Shaping a minibinder against a FadR family regulator

The target is a DNA-binding transcriptional regulator of the FadR family from Actinomycetes, possibly just one domain of it. Its sequence is: MKYRSRIGSGLYERVVEILGQEIINGEIPVGGLVFADQLCERLGVSRSVVRESIRTLSSMGLVEARPQVGTRVQPSSNWDLLNPYVVKWRSQGPDYVHQMKELLELRLGIEQAAARLAAERIAPGDAAGLLETANGMKRALEKKDTRGFFDADAAFHRLLLEGTENAVIAQLADTIGAALEVRGGDTRPVMHAMSEKAVEHHVALAQALVDGDSAKAQAEALLLVEGTLKEFSNLPGE

The starting minibinder has 77 residues: MEKLKITKEHAYSMIHHAAVLYKKGKLSEEDYKELKELFLEAAKTGDKKPLLEFFEKAAKEGKNPQLKFLERLLERR

Modelled complex:
Amino acid sequence: MKYRSRIGSGLYERVVEILGQEIINGEIPVGGLVFADQLCERLGVSRSVVRESIRTLSSMGLVEARPQVGTRVQPSSNWDLLNPYVVKWRSQGPDYVHQMKELLELRLGIEQAAARLAAERIAPGDAAGLLETANGMKRALEKKDTRGFFDADAAFHRLLLEGTENAVIAQLADTIGAALEVRGGDTRPVMHAMSEKAVEHHVALAQALVDGDSAKAQAEALLLVEGTLKEFSNLPGE
Amino acid sequence: MEKLKITKEHAYSMIHHAAVLYKKGKLSEEDYKELKELFLEAAKTGDKKPLLEFFEKAAKEGKNPQLKFLERLLERR
């Protein structure tokens, strides 16, 4: 699965996307049965496409198929919450704010570590690329380009995690990216606003990586994520 | 008492979900705008009673099945 959840040209990918979204949103409730024949008819696809799609969803913990019992939607405690598809589906449904807060709590620790490692390991060209991405956020802010701002923010964090040369940390780039890209899309939630302070933190972090200053990079990553978390604590409606 | 309360977190998640449905063509512009205003007010007050009244009216009028789904989500969360 790619960093961004995309419906490819194949029927398999489309069925996975439709069913995954329906399960995550509760349109097919926990404990509910998924009937292959009904899916074939409803979605206009073969049994083998449905079977493969169910196998994929099962690998994500969303369903369980048992002989002679059927395919049953699993409780959320079984779901692979770090899977980028699951993150994307949750980002497009009723768990959006809750998931964003959960991921910010993870980011508090992980991005500090990523910043410290990347300051020692990132190629100079990639560090320059991070700085250019942060400057891209600044230009988007000046143009009031919301989509450009949040797309650059998502790209920044992906590059940071990938710049660690730590394969485990880099794998989280797809997970975190799946959540962050929603902020710049056509359905941007009303609680997200462009922030000059966010730009300052991104530039400072990127500059620390250019300078190879691991302690400063770690400190700036903490300030960046804490600032975002504080913004979520002050949701509009005051 | 608890049945009539909603958190800011839940209200903003529901606004987001309604926006997604609108962009996918599953919710009319009129219903989306009204729901957004109702959820914003609910986030401010913590009171979801106006939302429940909206959904009751929609059900009586036999409107869009997506509204019944949204009502179910409101009551679960």

The target site combines helices and loops in four stretches: Gln21 to Glu27, Ser91 to Lys101, Thr187 to Met191, and Leu235 to Glu238. All structures here are modelled, and their binding effects are predicted rather than measured. Each design makes changes to the best binder so far, the incumbent.

The starting binder has no reliable placement on the target, so its Lys23 in helix 1 and Phe69 in helix 4 have no assignable contacts. True or false: K23E/F69L alters predicted binding very little. False; it improves, and this design becomes the incumbent. Glu23 only grazes target Gly185, while Leu69 rests against target Glu27. The pair may help the binder settle, but neither change can be credited alone.

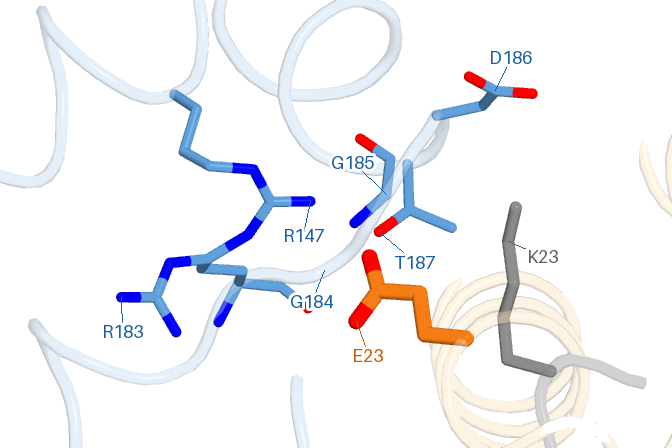
K23E is shown with target Arg147 and Arg183 to Thr187, with the old side chain gray, the new one orange and target residues blue. Only one of the repeated predictions is pictured each time, with dashes for its possible hydrogen bonds; some don't hold up in repeat predictions, and the text doesn't count them.

Binder Leu73, in helix 4, lies against target Pro94. In what direction, if any, would L73N move predicted binding? Sharply upward, and the change is kept. Asn73 still meets Pro94 and adds a hydrogen bond to the backbone of target Asn25. Its amide may help position the binder at this stage.

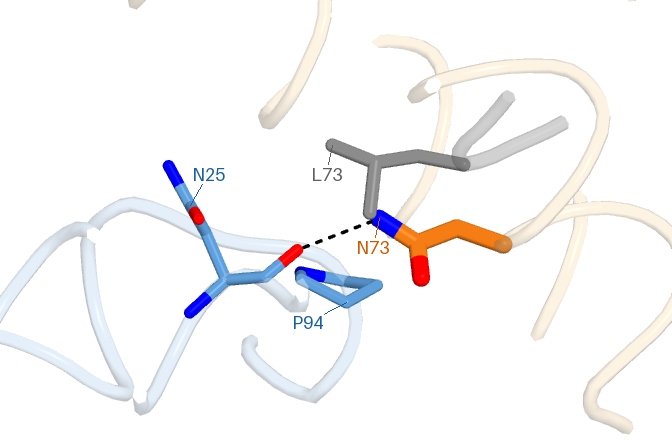
L73N is shown with target Asn25 and Pro94.

In binder helix 1, Ala19 and Glu23 both touch target Arg188; Glu23 also forms a salt bridge with it and a hydrogen bond to target Thr187. Does A19V/E23D strengthen the modelled hold? No, it gets far weaker, and the incumbent stays. Val19 merely brushes Thr187, and Asp23 scarcely reaches target Asp186 and Thr187. Binder Ile15 and Tyr32 lose contacts too. The shorter acid may fall short of Arg188, or the branched valine may crowd it away.

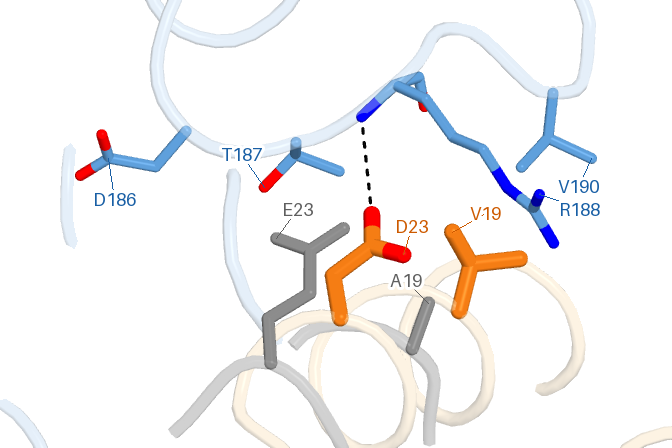
A19V/E23D is shown with target Asp186, Thr187, Arg188 and Val190.

Binder His16, in helix 1, hydrogen bonds to the backbone of target Ser91 and touches Gln92, Tyr96 and Arg188. True or false: H16F makes little difference to computed binding. False; it deteriorates, and the change is dropped. Phe16 contacts target Tyr96, Arg188, Pro189 and Met191, but its ring has no nitrogen to bond with Ser91. The new packing apparently cannot repay that loss.

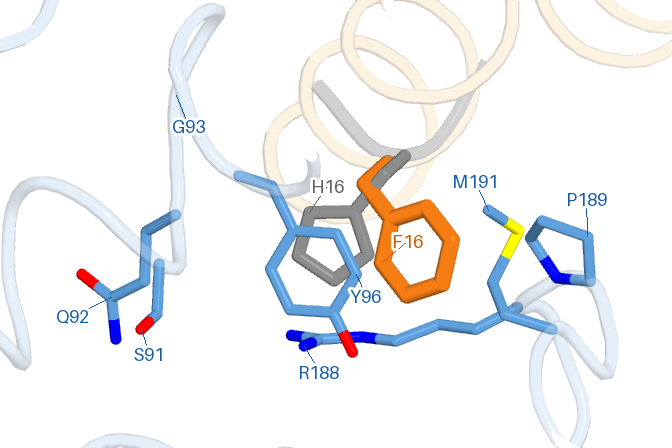
H16F is shown with target Ser91, Tyr96, Arg188, Pro189 and Met191.

Early in binder helix 1, Lys8 touches target Leu235, while Tyr12 sits among target Pro189, Met191, Leu235 and Pro236 and hydrogen bonds to the Pro236 backbone. Which way, if any, would K8W/Y12D move predicted binding? Far downward, so the incumbent stays. The binder can no longer be placed reliably. Putting a small acid among nonpolar residues is a plausible cause, though the bulky tryptophan may contribute.

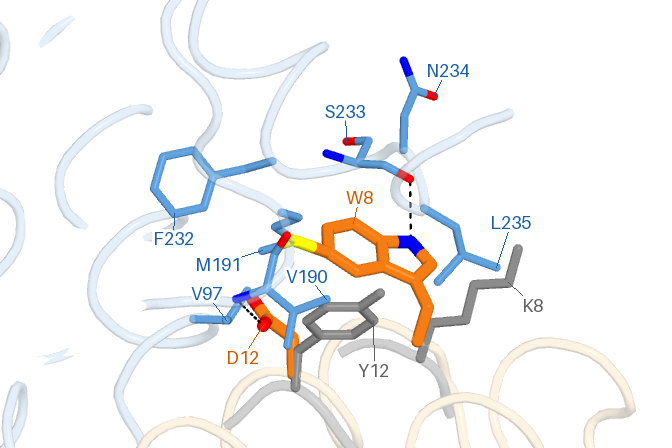
K8W/Y12D is shown with target Val97, Met191 and Leu235.

Binder His17, in helix 1, rests on target Gly93 and Pro94. Does H17F strengthen the predicted hold? Yes, and this design takes over. Phe17 keeps both contacts and reaches target Asn25. Elsewhere, binder Glu9 gains hydrogen bonds to target His98, while binder Ser13 leaves Pro94. A larger, nonpolar ring probably suits the glycine and proline surface.

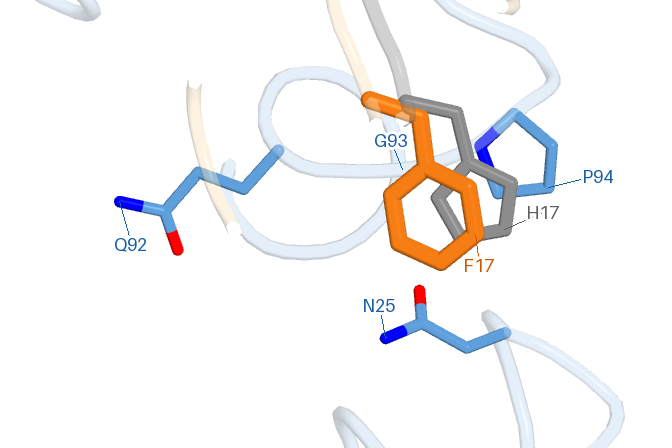
H17F is shown with target Asn25, Gln92, Gly93 and Pro94.

Binder Phe17 now covers target Asn25, Gly93 and Pro94, and Ser13, one turn away, hydrogen bonds to the backbone of target Val97. True or false: S13V/F17T leaves modelled binding much the same. False; it deteriorates greatly, and both changes are discarded. No dependable bound arrangement emerges. Valine lacks serine's hydroxyl and threonine lacks the broad ring, so either loss could be responsible.

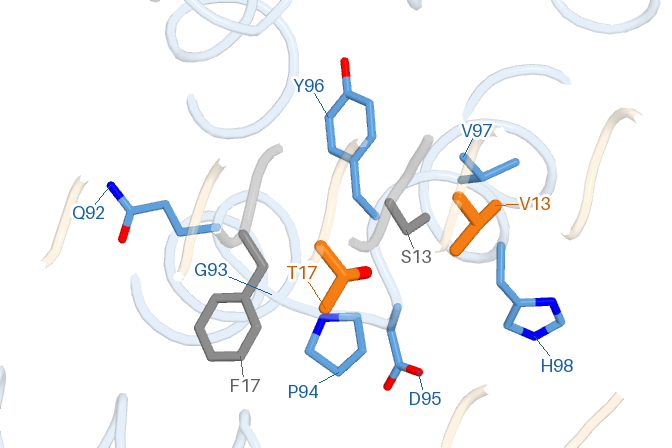
S13V/F17T is shown with target Gln92 to His98.

In the incumbent, His16 bonds to target Ser91 and touches Tyr96, while binder Leu69 meets target Asn25 and Glu27. In what direction, if any, would H16F/L69F move computed binding? Steeply downward, and neither change is kept. Phe16 contacts target Tyr96, Thr187 and Met191 without the Ser91 bond, Phe69 retains only Glu27, and binder Glu9 loses a hydrogen bond to target His98. The earlier H16F result suggests that position 16 explains part of the decline.

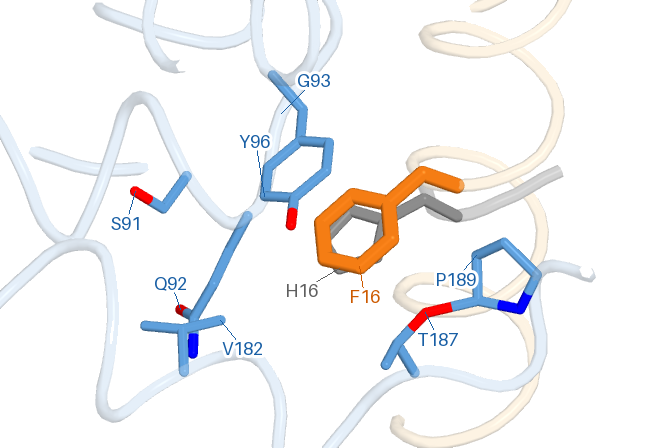
H16F is shown with target Ser91, Tyr96, Thr187 and Pro189.

Binder Glu9, in helix 1, touches target Val97, hydrogen bonds to His98 and forms a salt bridge with Lys101. Does E9K tighten the predicted grip? No, it weakens, and Glu9 stays. Lys9 keeps only the Val97 contact. The lost polar bonds, and a positive charge near Lys101, likely explain the drop.

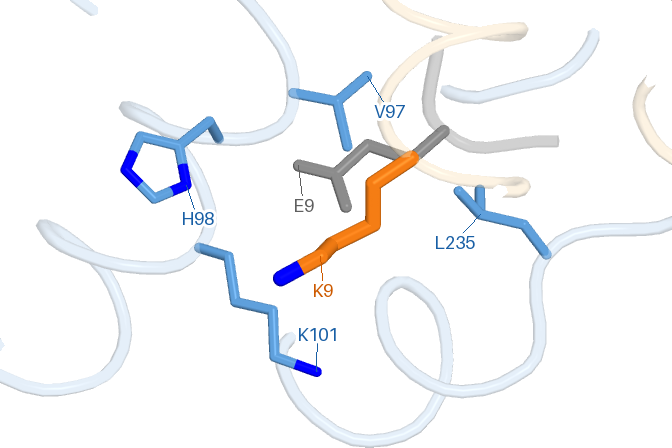
E9K is shown with target Val97, His98, Lys101 and Leu235.

Neither binder Leu4, in a loop, nor Ile15, in helix 1, touches the target consistently. True or false: L4F/I15Y has little effect on predicted binding. False; it improves, and both changes carry forward. Phe4 still has no lasting contact, but Tyr15 lies against target Pro189, as binder Tyr12 and His16 now do. Binder Lys8 gains a hydrogen bond to the target Gly237 backbone, while Glu9 loses its bond to the target His98 backbone. Rings gathering around the proline may explain the gain, although Phe4 could help indirectly.

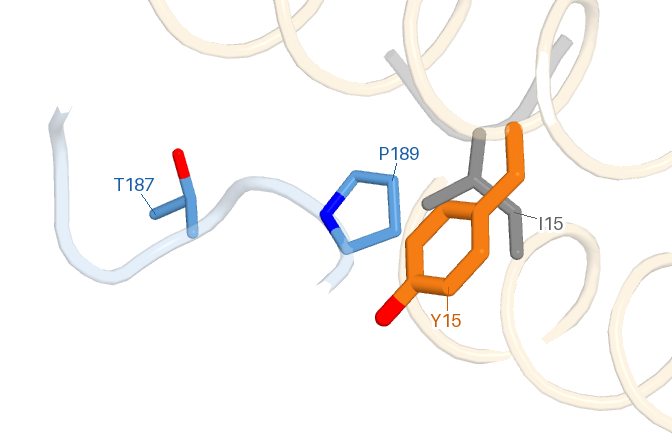
I15Y is shown with target Thr187 and Pro189.

Binder Lys8 now touches target Gly237 and bonds to its backbone. Which way, if any, would K8Y shift modelled binding? Downward, so Lys8 remains. Tyr8 leans on target Leu235 instead, and neighbouring contacts rearrange, with binder Tyr12 no longer packing against target Pro236. A flexible amine probably reaches this backbone more easily than a stiff ring does.

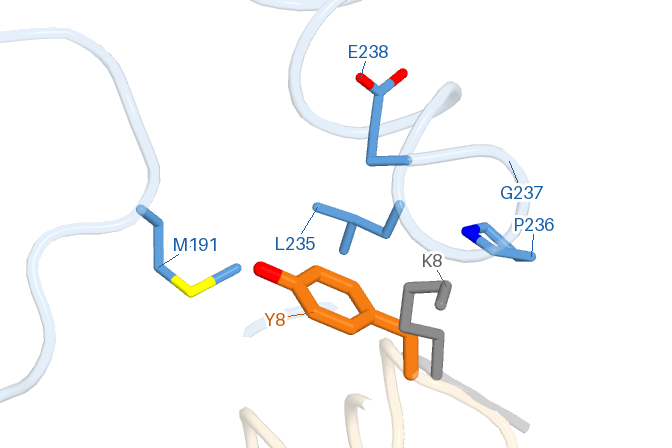
K8Y is shown with target Met191 and Leu235 to Glu238.

Binder His16 bonds to target Ser91 amid Tyr96, Arg188, Pro189 and Met191, while binder Leu69 still meets target Asn25 and Glu27. Does H16E/L69N strengthen the computed hold? No, it gets far weaker, and the incumbent stands. Glu16 forms a salt bridge with Arg188 and bonds to the target Val190 backbone, and Asn69 bonds to the Asn25 backbone. However, the Ser91 and Gly237 bonds disappear, as does some packing by binder Tyr12 and Ala19. The new bonds may not cover these losses and the cost of stripping water from polar groups.

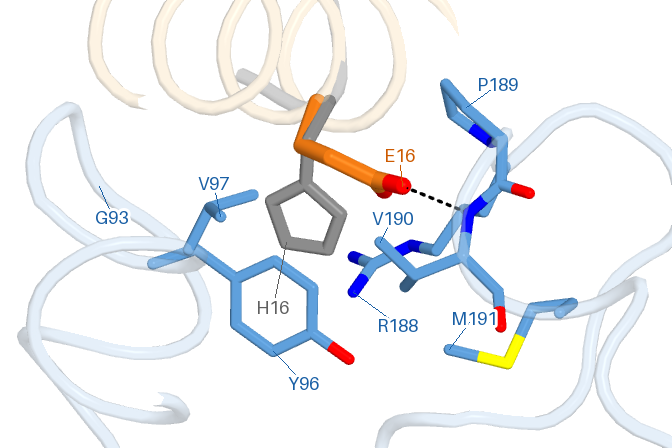
H16E is shown with target Tyr96 and Arg188 to Met191.

Binder Asn73 bonds to the target Asn25 backbone and touches Pro94. True or false: the reversal N73L alters predicted binding very little. True, and the incumbent keeps its place. Leu73 retains Pro94 but not the hydrogen bond, and binder Arg76 loses its salt bridge with target Asp95. The contacts do not explain why this costs so little after the large gain from L73N; perhaps the changes adopted since make the bond dispensable.

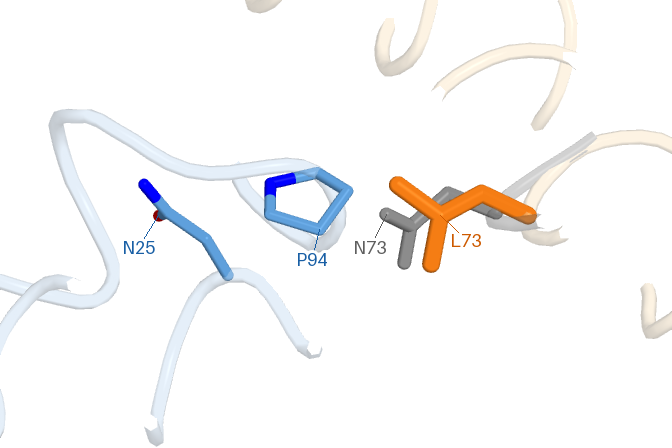
N73L is shown with target Asn25 and Pro94.

With binder Asn73 still engaging target Asn25 and Pro94, in what direction, if any, would N73F move expected binding? Downward, and Asn73 stays. Phe73 touches target Asn25, Gly26 and Pro94, but binder Leu69 loses its packing against Asn25, as does binder Glu9 against target His98. Since leucine also lacks the hydrogen bond and is tolerated, the ring's bulk is the likelier problem.

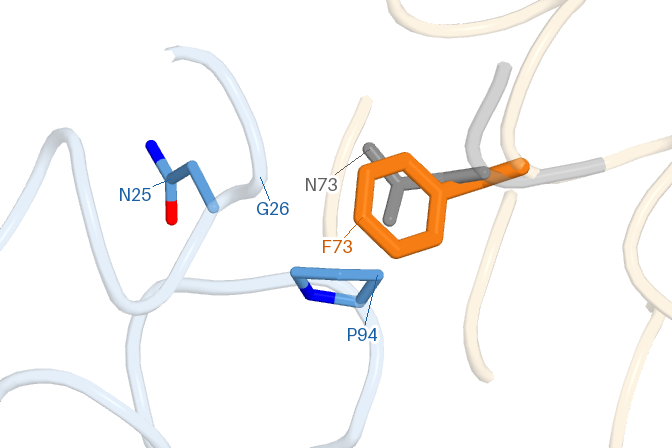
N73F is shown with target Asn25, Gly26 and Pro94.

Binder Val20, in helix 1, sits against target Gln92. Does V20M strengthen the predicted hold? No, it weakens, and the change is dropped. Met20 keeps Gln92 and reaches target Arg188, which binder His16 no longer touches. The longer side chain may intrude on its neighbour's space.

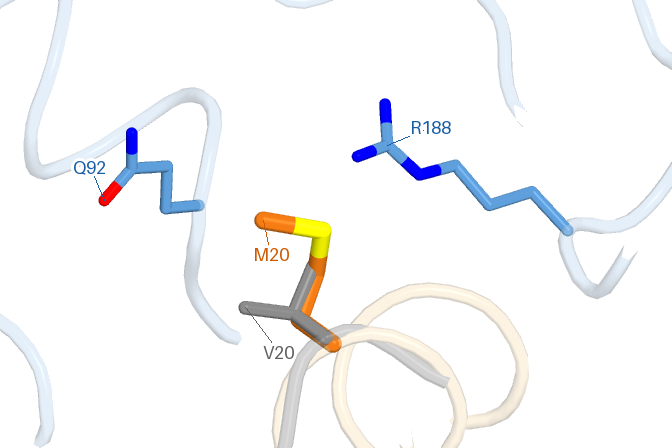
V20M is shown with target Gln92 and Arg188.

The best design overall carries L4F/I15Y/H17F/K23E/F69L/L73N. Its interface is confidently modelled, and it is predicted to bind far better than the start: MEKFKITKEHAYSMYHFAAVLYEKGKLSEEDYKELKELFLEAAKTGDKKPLLEFFEKAAKEGKNPQLKLLERNLERR

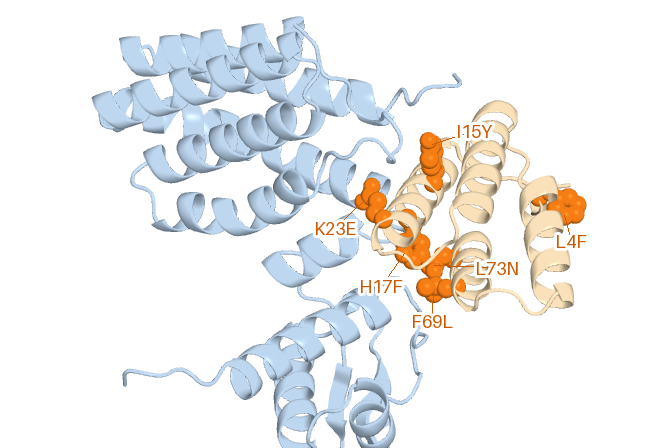
The final complex is shown with the target pale blue, the binder pale orange and side chains that differ from the start as orange spheres.

The predictions favor an interface carried mainly by binder helix 1. Its polar anchors are a flexible amine at position 8 for target Gly237, an acid at 9 for target His98 and Lys101, and histidine at 16 for target Ser91. A nonpolar ring at 17 suits target Gly93 and Pro94. Paired changes suggest, less firmly, tyrosines at 12 and 15 around target Pro189, serine at 13 for target Val97, alanine at 19, and glutamate at 23 for target Arg188. In binder helix 4, leucine at 69, also tested only in pairs, and asparagine or leucine at 73 suit the patch around target Asn25 and Pro94.

The predictions disfavor a positive charge at binder position 9, replacing His16, an aromatic ring at 8 or 73, and a long side chain at 20, even where the replacement makes new contacts of its own.